Substitutions in a nanobody against methylated-DNA--protein-cysteine methyltransferase

The target is methylated-DNA--protein-cysteine methyltransferase from unclassified candidate division Zixibacteria.

Target sequence: MKKIYYTAMDTELGKIYLAGSDKGLKKLALHSREWHKFVEKVGKENRAKLVLEEGQLKNILKKLKNYLAGEKVEFKEKLDWEGFTPFQKKVWAQMLKIPYGQTRNYKWLAEKIKIKSPRAVGQACGSNPLPIVVPCHRVIASDGSLGGFGGGLGLKAKLLNLEGK

Starting nanobody, numbered sequentially along the chain: QVQLVESGGGLVQAGGSLRLSCAASGATLSGYIVTWFRQAPGKEREFVAAVNLRSGSTTYLPSVKGRFTISRDNAKNTVYLQMSSLKPEDTAVYYCGGTRLPSGPTGTIKAYWGQGTQVTVSS

Folding the sequences together gives this model.
Amino acid sequence: MKKIYYTAMDTELGKIYLAGSDKGLKKLALHSREWHKFVEKVGKENRAKLVLEEGQLKNILKKLKNYLAGEKVEFKEKLDWEGFTPFQKKVWAQMLKIPYGQTRNYKWLAEKIKIKSPRAVGQACGSNPLPIVVPCHRVIASDGSLGGFGGGLGLKAKLLNLEGK
Amino acid sequence: QVQLVESGGGLVQAGGSLRLSCAASGATLSGYIVTWFRQAPGKEREFVAAVNLRSGSTTYLPSVKGRFTISRDNAKNTVYLQMSSLKPEDTAVYYCGGTRLPSGPTGTIKAYWGQGTQVTVSS
């Protein structure tokens, strides 16, 4: 039986849901419907159980609160990417290298991981289970527009504004 | 030096309208995302609306969608927030923020905020 610890926190972004396992952070949901989909997915895994337990998540919650208050925070927590493809993990690992307050475009990201498809990279960015912590909001389209973001473009604009000088 | 100045706030009765302005100096806004936030006393700052002035796309807080409209006047280097059907819960200081995103493969985010304008909606 695999235990997945979860909690929620009210923030200026709305209620944020966070889940982790003994291997690390597993999900950050910025909306209740994303959280519901995650809960449903865990429920279909016969060997997994969600447990309400804030204790193991206290440090990341504090970091998230400080980040949303405008502090420069580096998220160095262990991440549990079990069940995701090697391609997704490669994209997300490269995204983790994008510094606070900076952006990269999808073409740059594709070139860094040595593939020729910025579109495939964009799809992997959109499937990011840990927004903010894995900074998909820092990846923008080559024309300078926002591109996509799972939490909505208003939220992406807010995160970018927060990180601006 | 880029500066943003909000104006157009004031006291209005419920059901009324106001138009807020966010005027920029020191740079043209054409490459910016302009975002309106609001903050009521004792509450957290809340996203209200944004426009990407490069793409033209807009996004609104669900509770204001249909009542508030964000628009621009490029000649005046100004973004507007037209607020209609105002409710007492819309009472807040409204801030505009400007975020410049680089168009190249890498870049630094630059963001600017104004000082805010008070909107008070009486019941």
């Amino acid at each position: 039986m695999k235990k997945i610890y979860y909690t929620a926190m009210d923030t200026e972004l709305g209620k944020i849901y966070l889940a982790g396992s003994d291997k690390g952070l597993k999900k950050l949901a910025l909306h209740s419907r994303e959280w519901h989909k995650f809960v449903e997915k865990v429920g279909k895994e016969n060997r997994a159980k969600l447990v309400l337990e804030e204790g193991q998540l206290k440090n990341i919650l504090k970091k998230l609160k400080n980040y949303l208050a405008g502090e420069k925070v580096e998220f160095k927590e262990k991440l549990d990417w079990e069940g995701f493809t090697p391609f997704q993990k490669k994209v997300w690992a490269q995204m983790l290298k994008i510094p606070y307050g900076q952006t990269r475009n999808y073409k740059w990201l594709a070139e860094k991981i040595k593939i020729k498809s910025p579109r495939a990279v964009g799809q992997a960015c959109g499937s990011n289970p840990l927004p903010i912590v894995v900074p998909c909001h820092r990846v923008i389209a080559s024309d300078g527009s926002l591109g996509g973001f799972g939490g909505g473009l208003g939220l992406k604009a807010k995160l970018l504004n927060l990180e601006g000088k | 030096q880029v500066q943003l100045v909000e104006s157009g706030g004031g006291l209005v009765q419920a059901g009324g309208s106001l138009r807020l302005s966010c005027a920029a100096s020191g740079a043209t806004l054409s490459g910016y995302i302009v975002t309106w936030f609001r903050q009521a006393p004792g509450k957290e700052r809340e996203f209200v609306a944004a426009v990407n002035l490069r793409s033209g796309s807009t996004t609104y807080l669900p509770s204001v969608k249909g009542r508030f409209t964000i628009s621009r006047d490029n000649a005046k280097n100004t973004v507007y927030l037209q607020m209609s059907s105002l409710k007492p819960e819309d009472t807040a200081v409204y801030y505009c923020g400007g975020t410049r995103l680089p168009s190249g493969p890498t870049g630094t985010i630059k963001a600017y905020w104004g000082q805010g304008t008070q909107v008070t909606v009486s019941s």

All structures and outcomes here come from computation, not from experiment.

Problem: What happens when the binder's Ile109, in CDR3, changes to Ser?

Solution: Predicted affinity decreases sharply, and no reliable pose emerges. Ile109 lies against target Gly101, Gln102, Thr103, Leu160 and Gly164, a patch that small, polar serine probably covers poorly. The starting design remains the reference, the running best on which each trial builds.

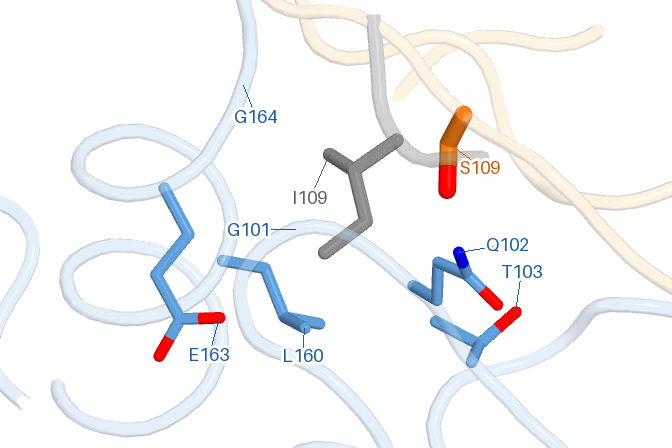
Ile109 to Ser overlaid on the earlier pose, with the old side chain gray, the new one orange and target residues, including Gly101 and Leu160, blue. The close-ups each come from a single predicted structure, whose polar contacts are dashed; the text goes by what most predictions agree on, which may be fewer bonds.

Problem: How does Ala111 to Gly in CDR3 fare?

Solution: It is expected to hurt and is dropped. Glycine gains a backbone hydrogen bond to target Gly164 but gives up alanine's packing against target Asn161 and Gly164. Hydrogen bonds from CDR2 also shift.

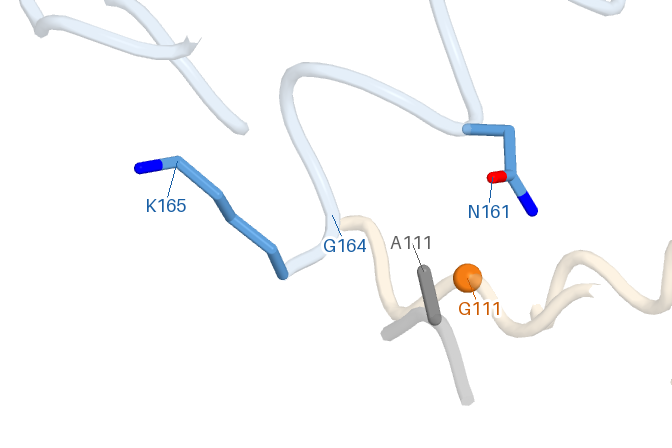
Ala111 to Gly, with target Asn161, Gly164 and Lys165.

Problem: What follows from Pro105 to Gly in CDR3?

Solution: Predicted affinity increases, making this the reference. Proline's contact with target Trp108 goes, but the backbone keeps its hydrogen bond to target Asn105 and adds others to Thr103 and Arg104. Glycine's flexibility and free amide hydrogen may let the loop fit this stretch more closely.

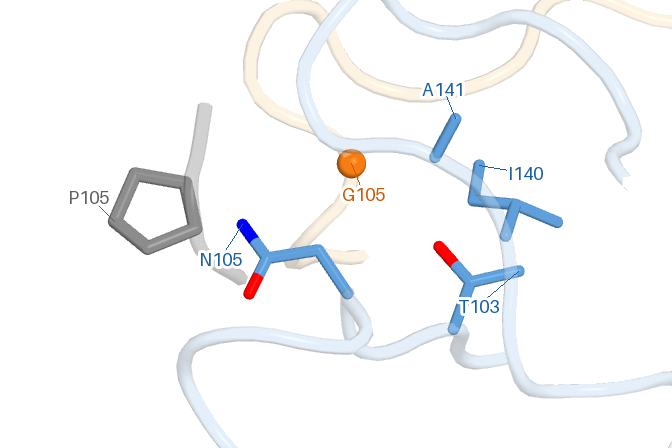
Pro105 to Gly, the old binder overlaid on the new pose, with target Thr103 and Asn105.

Problem: How do Ile33 to Leu in CDR1, with Gly105 to Arg and Gly107 to Ser in CDR3, compare with the reference?

Solution: The set is computed to be unfavorable and is discarded. Arg105 forms a salt bridge with target Glu111 but loses the bonds to target Thr103 and Arg104. Leu33 trades target Leu146 for Ala157, and Ser107 keeps its backbone bond. No single substitution can be blamed.

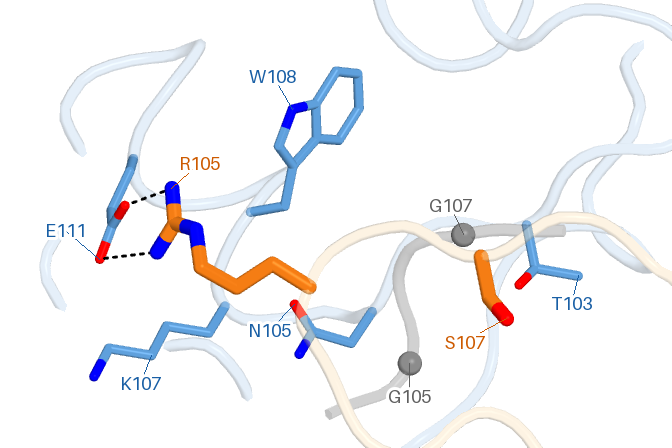
Gly105 to Arg and Gly107 to Ser, the old binder overlaid on the new pose, with target Thr103, Trp108 and Glu111.

Problem: What does Ala111 to Gly do with Gly105 in place?

Solution: Predicted affinity is essentially unchanged, so Ala111 stays. Packing is again exchanged for a backbone bond to target Gly164. This time binder Trp113 also reaches target Lys165, perhaps offsetting the loss.

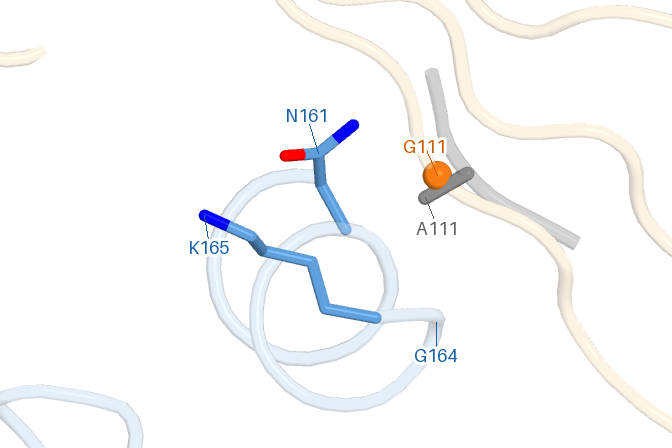
Ala111 to Gly, beside target Asn161, Gly164 and Lys165.

Problem: What is the effect of Gly104 to Arg in CDR3?

Solution: It is computed to be neutral and is not kept. The backbone bond to target Asn105 survives, the one to target Ser142 disappears, and binder Leu101 gains contact with target Leu146.

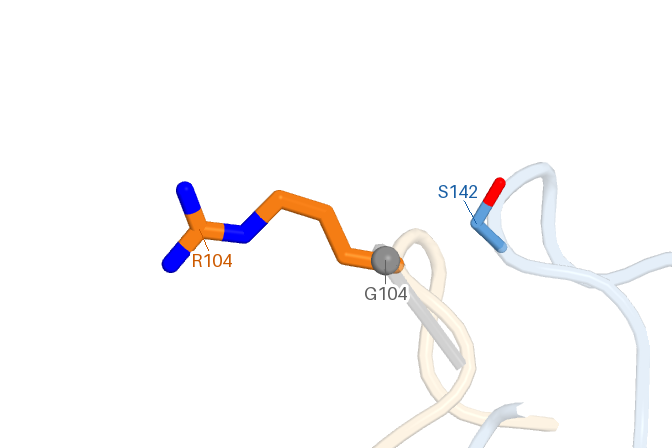
Gly104 to Arg, with target Ser142.

Problem: How does Thr99 to Leu in CDR3 fare?

Solution: It is expected to help and joins the reference. Threonine touches target Leu160 and hydrogen-bonds to target Asn161, whereas leucine packs against both. The larger nonpolar surface apparently outweighs the lost bond.

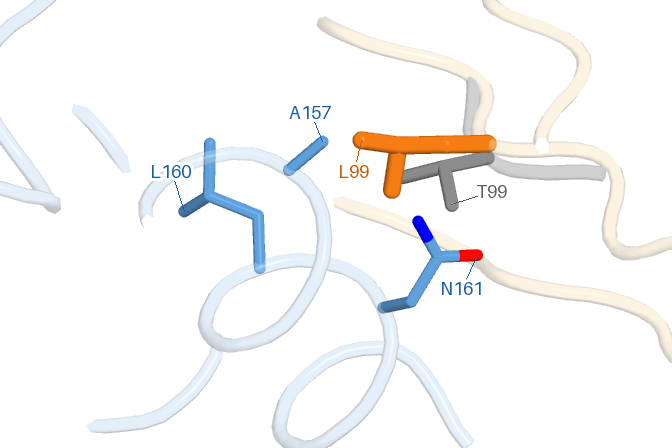
Thr99 to Leu, with target Ala157, Leu160 and Asn161.

Problem: What follows from Gly105 to Ala?

Solution: Predicted affinity decreases, and glycine stays. Like proline, alanine contacts target Trp108 and bonds to Asn105, but lacks the bonds to target Thr103 and Arg104. Even a methyl group seems to disturb that backbone fit.

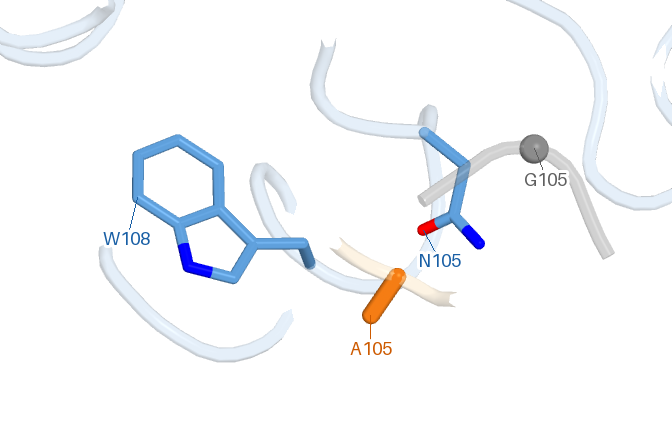
Gly105 to Ala, the old binder overlaid on the new pose, with target Asn105 and Trp108.

Problem: What does Ala111 to Asn do?

Solution: It is computed to be unfavorable and is set aside. Asparagine hydrogen-bonds to the backbone of target Asn161, but loses the packing on that residue and the backbone bond to target Gly164. The new polar contact seems a poor exchange.

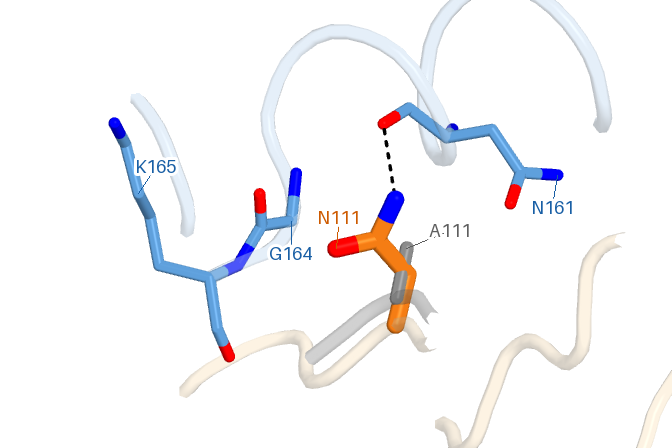
Ala111 to Asn, with target Asn161 and Gly164.

Problem: How does Ile33 to Leu fare alongside Thr108 to Pro and Ile109 to Val in CDR3?

Solution: Predicted affinity increases, and all three enter the reference. Leu33 keeps target Leu146 and adds Ala157, while binder Asn52 gains a hydrogen bond to target Gly144. Pro108, like threonine, only grazes the target but might stiffen the loop. Val109 retains just the packing and backbone bond with target Gly101. The credit cannot be divided among them.

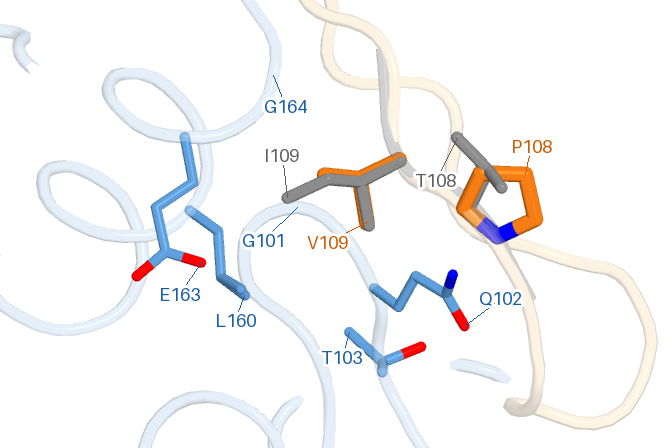
Ile109 to Val and Thr108 to Pro, with target Gly101, Gln102 and Leu160.

Problem: What is the effect of Val109 to Trp?

Solution: It is expected to hurt greatly, so valine stays. The binder can no longer be placed with confidence. The bulky indole probably cannot fit where valine meets target Gly101.

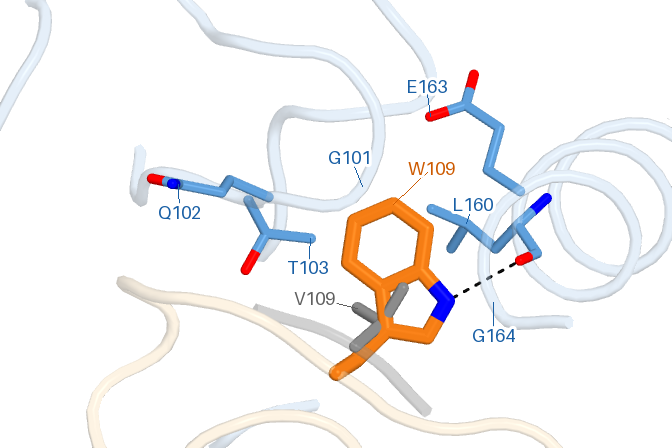
Val109 to Trp, with target Gly101, Thr103 and Leu160.

Problem: What follows from Ser55 to Asn in CDR2?

Solution: Predicted affinity holds about level, and the reference stands. Both residues merely brush target Ser145, which may explain the indifference.

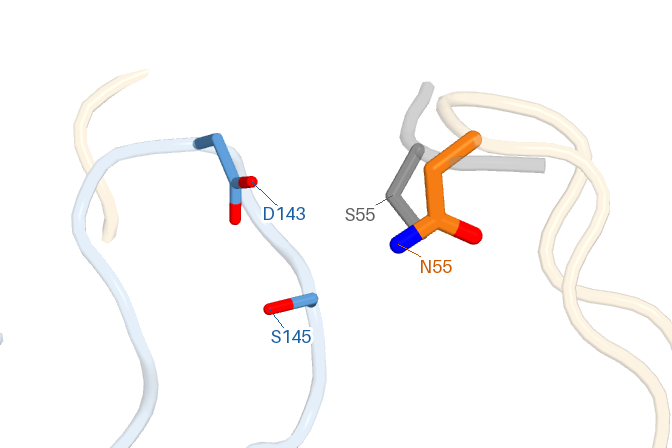
Ser55 to Asn, with target Asp143 and Ser145.

Problem: How does Ala111 to Leu fare?

Solution: It is expected to hurt and is dropped. Leucine keeps alanine's contacts, but the binder's framework contacts shift: Trp113 loses target Asn161 and Phe37 loses target Lys158, while binder Thr35 and Phe37 pick up target Asn161. The extra bulk may unsettle neighboring packing.

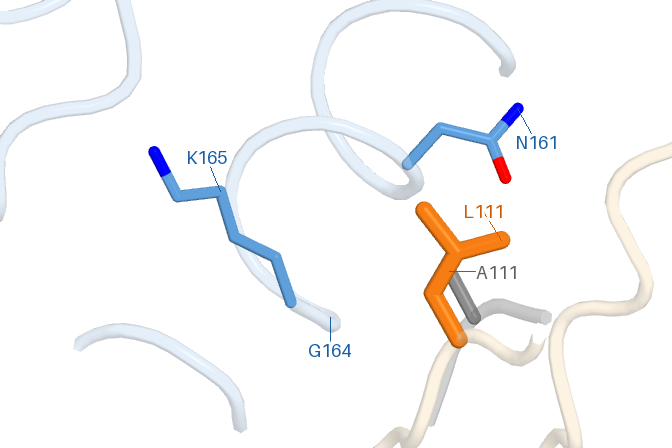
Ala111 to Leu, with target Asn161 and Gly164.

Problem: What does Gly107 to Ser do alone?

Solution: Predicted affinity decreases steeply, with no dependable pose, and glycine stays. Gly107 pairs backbone to backbone with target Thr103, where a side chain may be awkward. Ser107 keeps that bond in the earlier combination, however, so the severity seems to depend on context.

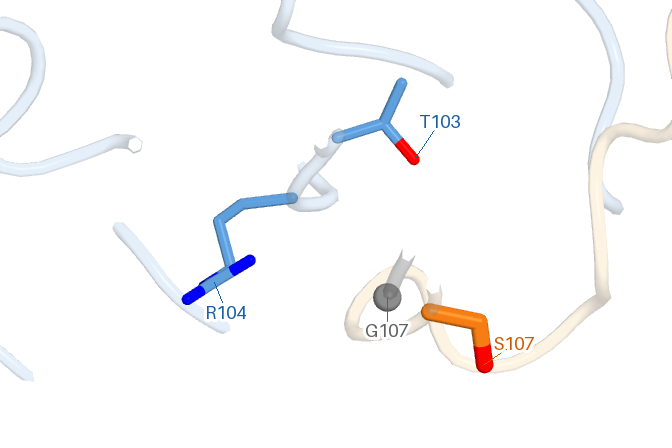
Gly107 to Ser, with target Thr103 and Arg104.

Problem: What results from Arg54 to His in CDR2, with Gly105 to Arg and Val109 to Leu?

Solution: The set is computed to be strongly unfavorable and is discarded. His54 adds a hydrogen bond to target Asp143, Leu109 reaches target Thr103 and Leu160, and Arg105 pairs with target Glu111. Yet position 105 again loses its bonds to target Thr103 and Arg104, and binder Thr106 loses its bond to target Asn105. These losses may dominate, though no substitution is isolated.

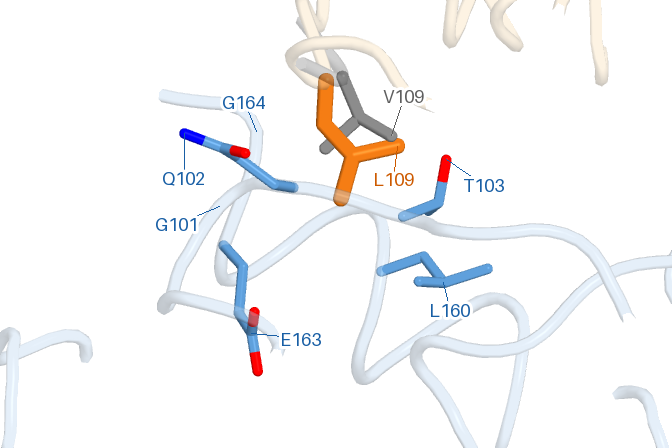
Val109 to Leu, with target Gly101, Thr103 and Leu160.

Problem: What results from Arg54 to His and Ser55 to Val, with Thr106 to Ile in CDR3?

Solution: The set is computed to be favorable and becomes the reference. His54 touches target Gly144 instead of Asp143, and Val55 rests against target Asp143 and Ser145. Ile106 gives up a hydrogen bond but spreads from target Arg104 onto Asn105 and Trp108. Broader packing plausibly explains the joint gain, even though binder Gly105 loses its bond to target Asn105.

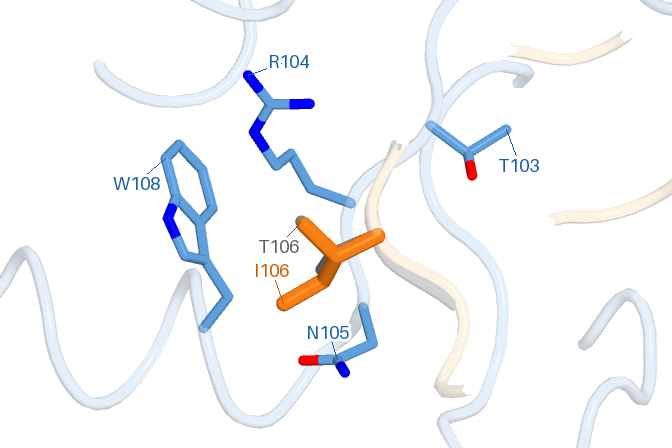
Thr106 to Ile, with target Arg104, Asn105 and Trp108.

Problem: How do Gly104 to Trp, Ile106 to Asn and Gly107 to Gln fare together?

Solution: They are expected to hurt badly and are not kept. No trustworthy pose remains to inspect. Enlarging two glycines and making position 106 polar probably spoils the fit along target Thr103 to Asn105.

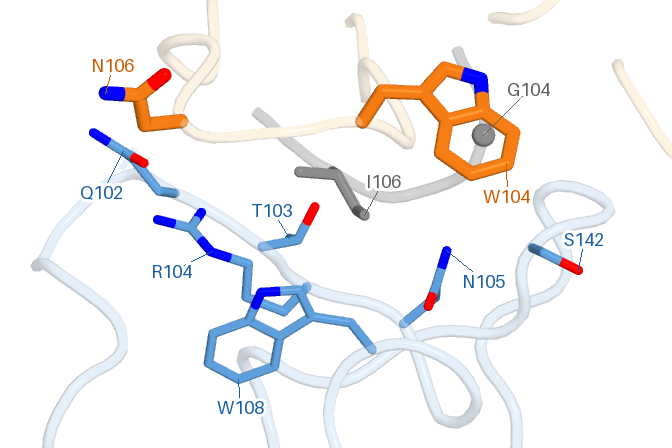
Ile106 to Asn and Gly104 to Trp overlaid on the earlier pose, with target Arg104, Asn105 and Trp108.

Problem: What follows from Val55 to Asp, Gly105 to Asp and Val109 to Arg?

Solution: Predicted affinity decreases sharply, the pose is uncertain, and the reference stands. Asp55 may repel target Asp143, Asp105 may disrupt backbone pairing, and Arg109 may crowd target Gly101, but their effects cannot be separated.

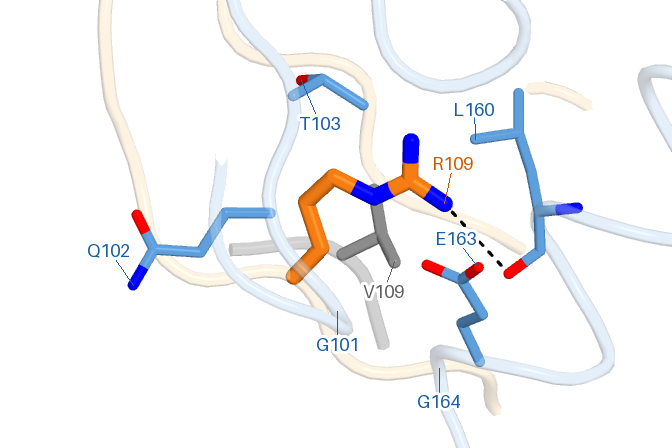
Val109 to Arg, with target Gly101, Leu160 and Glu163.

The best design carries Ile33 to Leu, Arg54 to His, Ser55 to Val, Thr99 to Leu, Pro105 to Gly, Thr106 to Ile, Thr108 to Pro and Ile109 to Val. Its interface is modelled confidently, and its predicted affinity is far above that of the start.

Final sequence: QVQLVESGGGLVQAGGSLRLSCAASGATLSGYLVTWFRQAPGKEREFVAAVNLHVGSTTYLPSVKGRFTISRDNAKNTVYLQMSSLKPEDTAVYYCGGLRLPSGGIGPVKAYWGQGTQVTVSS

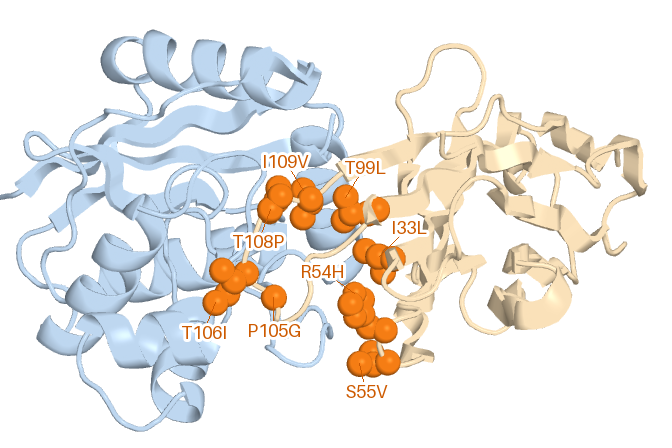
The final complex, with the target pale blue, the binder pale orange and side chains that differ from the start as orange spheres.

The predictions favor a CDR3 whose backbone hydrogen-bonds along target Gly101 to Asn105, with glycine at binder positions 105 and 107. Against the target helix bearing Leu160, Asn161 and Gly164, they favor binder Leu99 and a small Ala111, supported by framework Phe37, Phe47 and Trp113. Position 109 suits a medium, branched, nonpolar residue such as valine or isoleucine. Binder Leu33, His54, Val55, Ile106 and Pro108 are favored too, though only as parts of combinations. The predictions argue against serine or tryptophan at 109, larger residues at 111, and side chains at 105 or 107, even when one offers a salt bridge.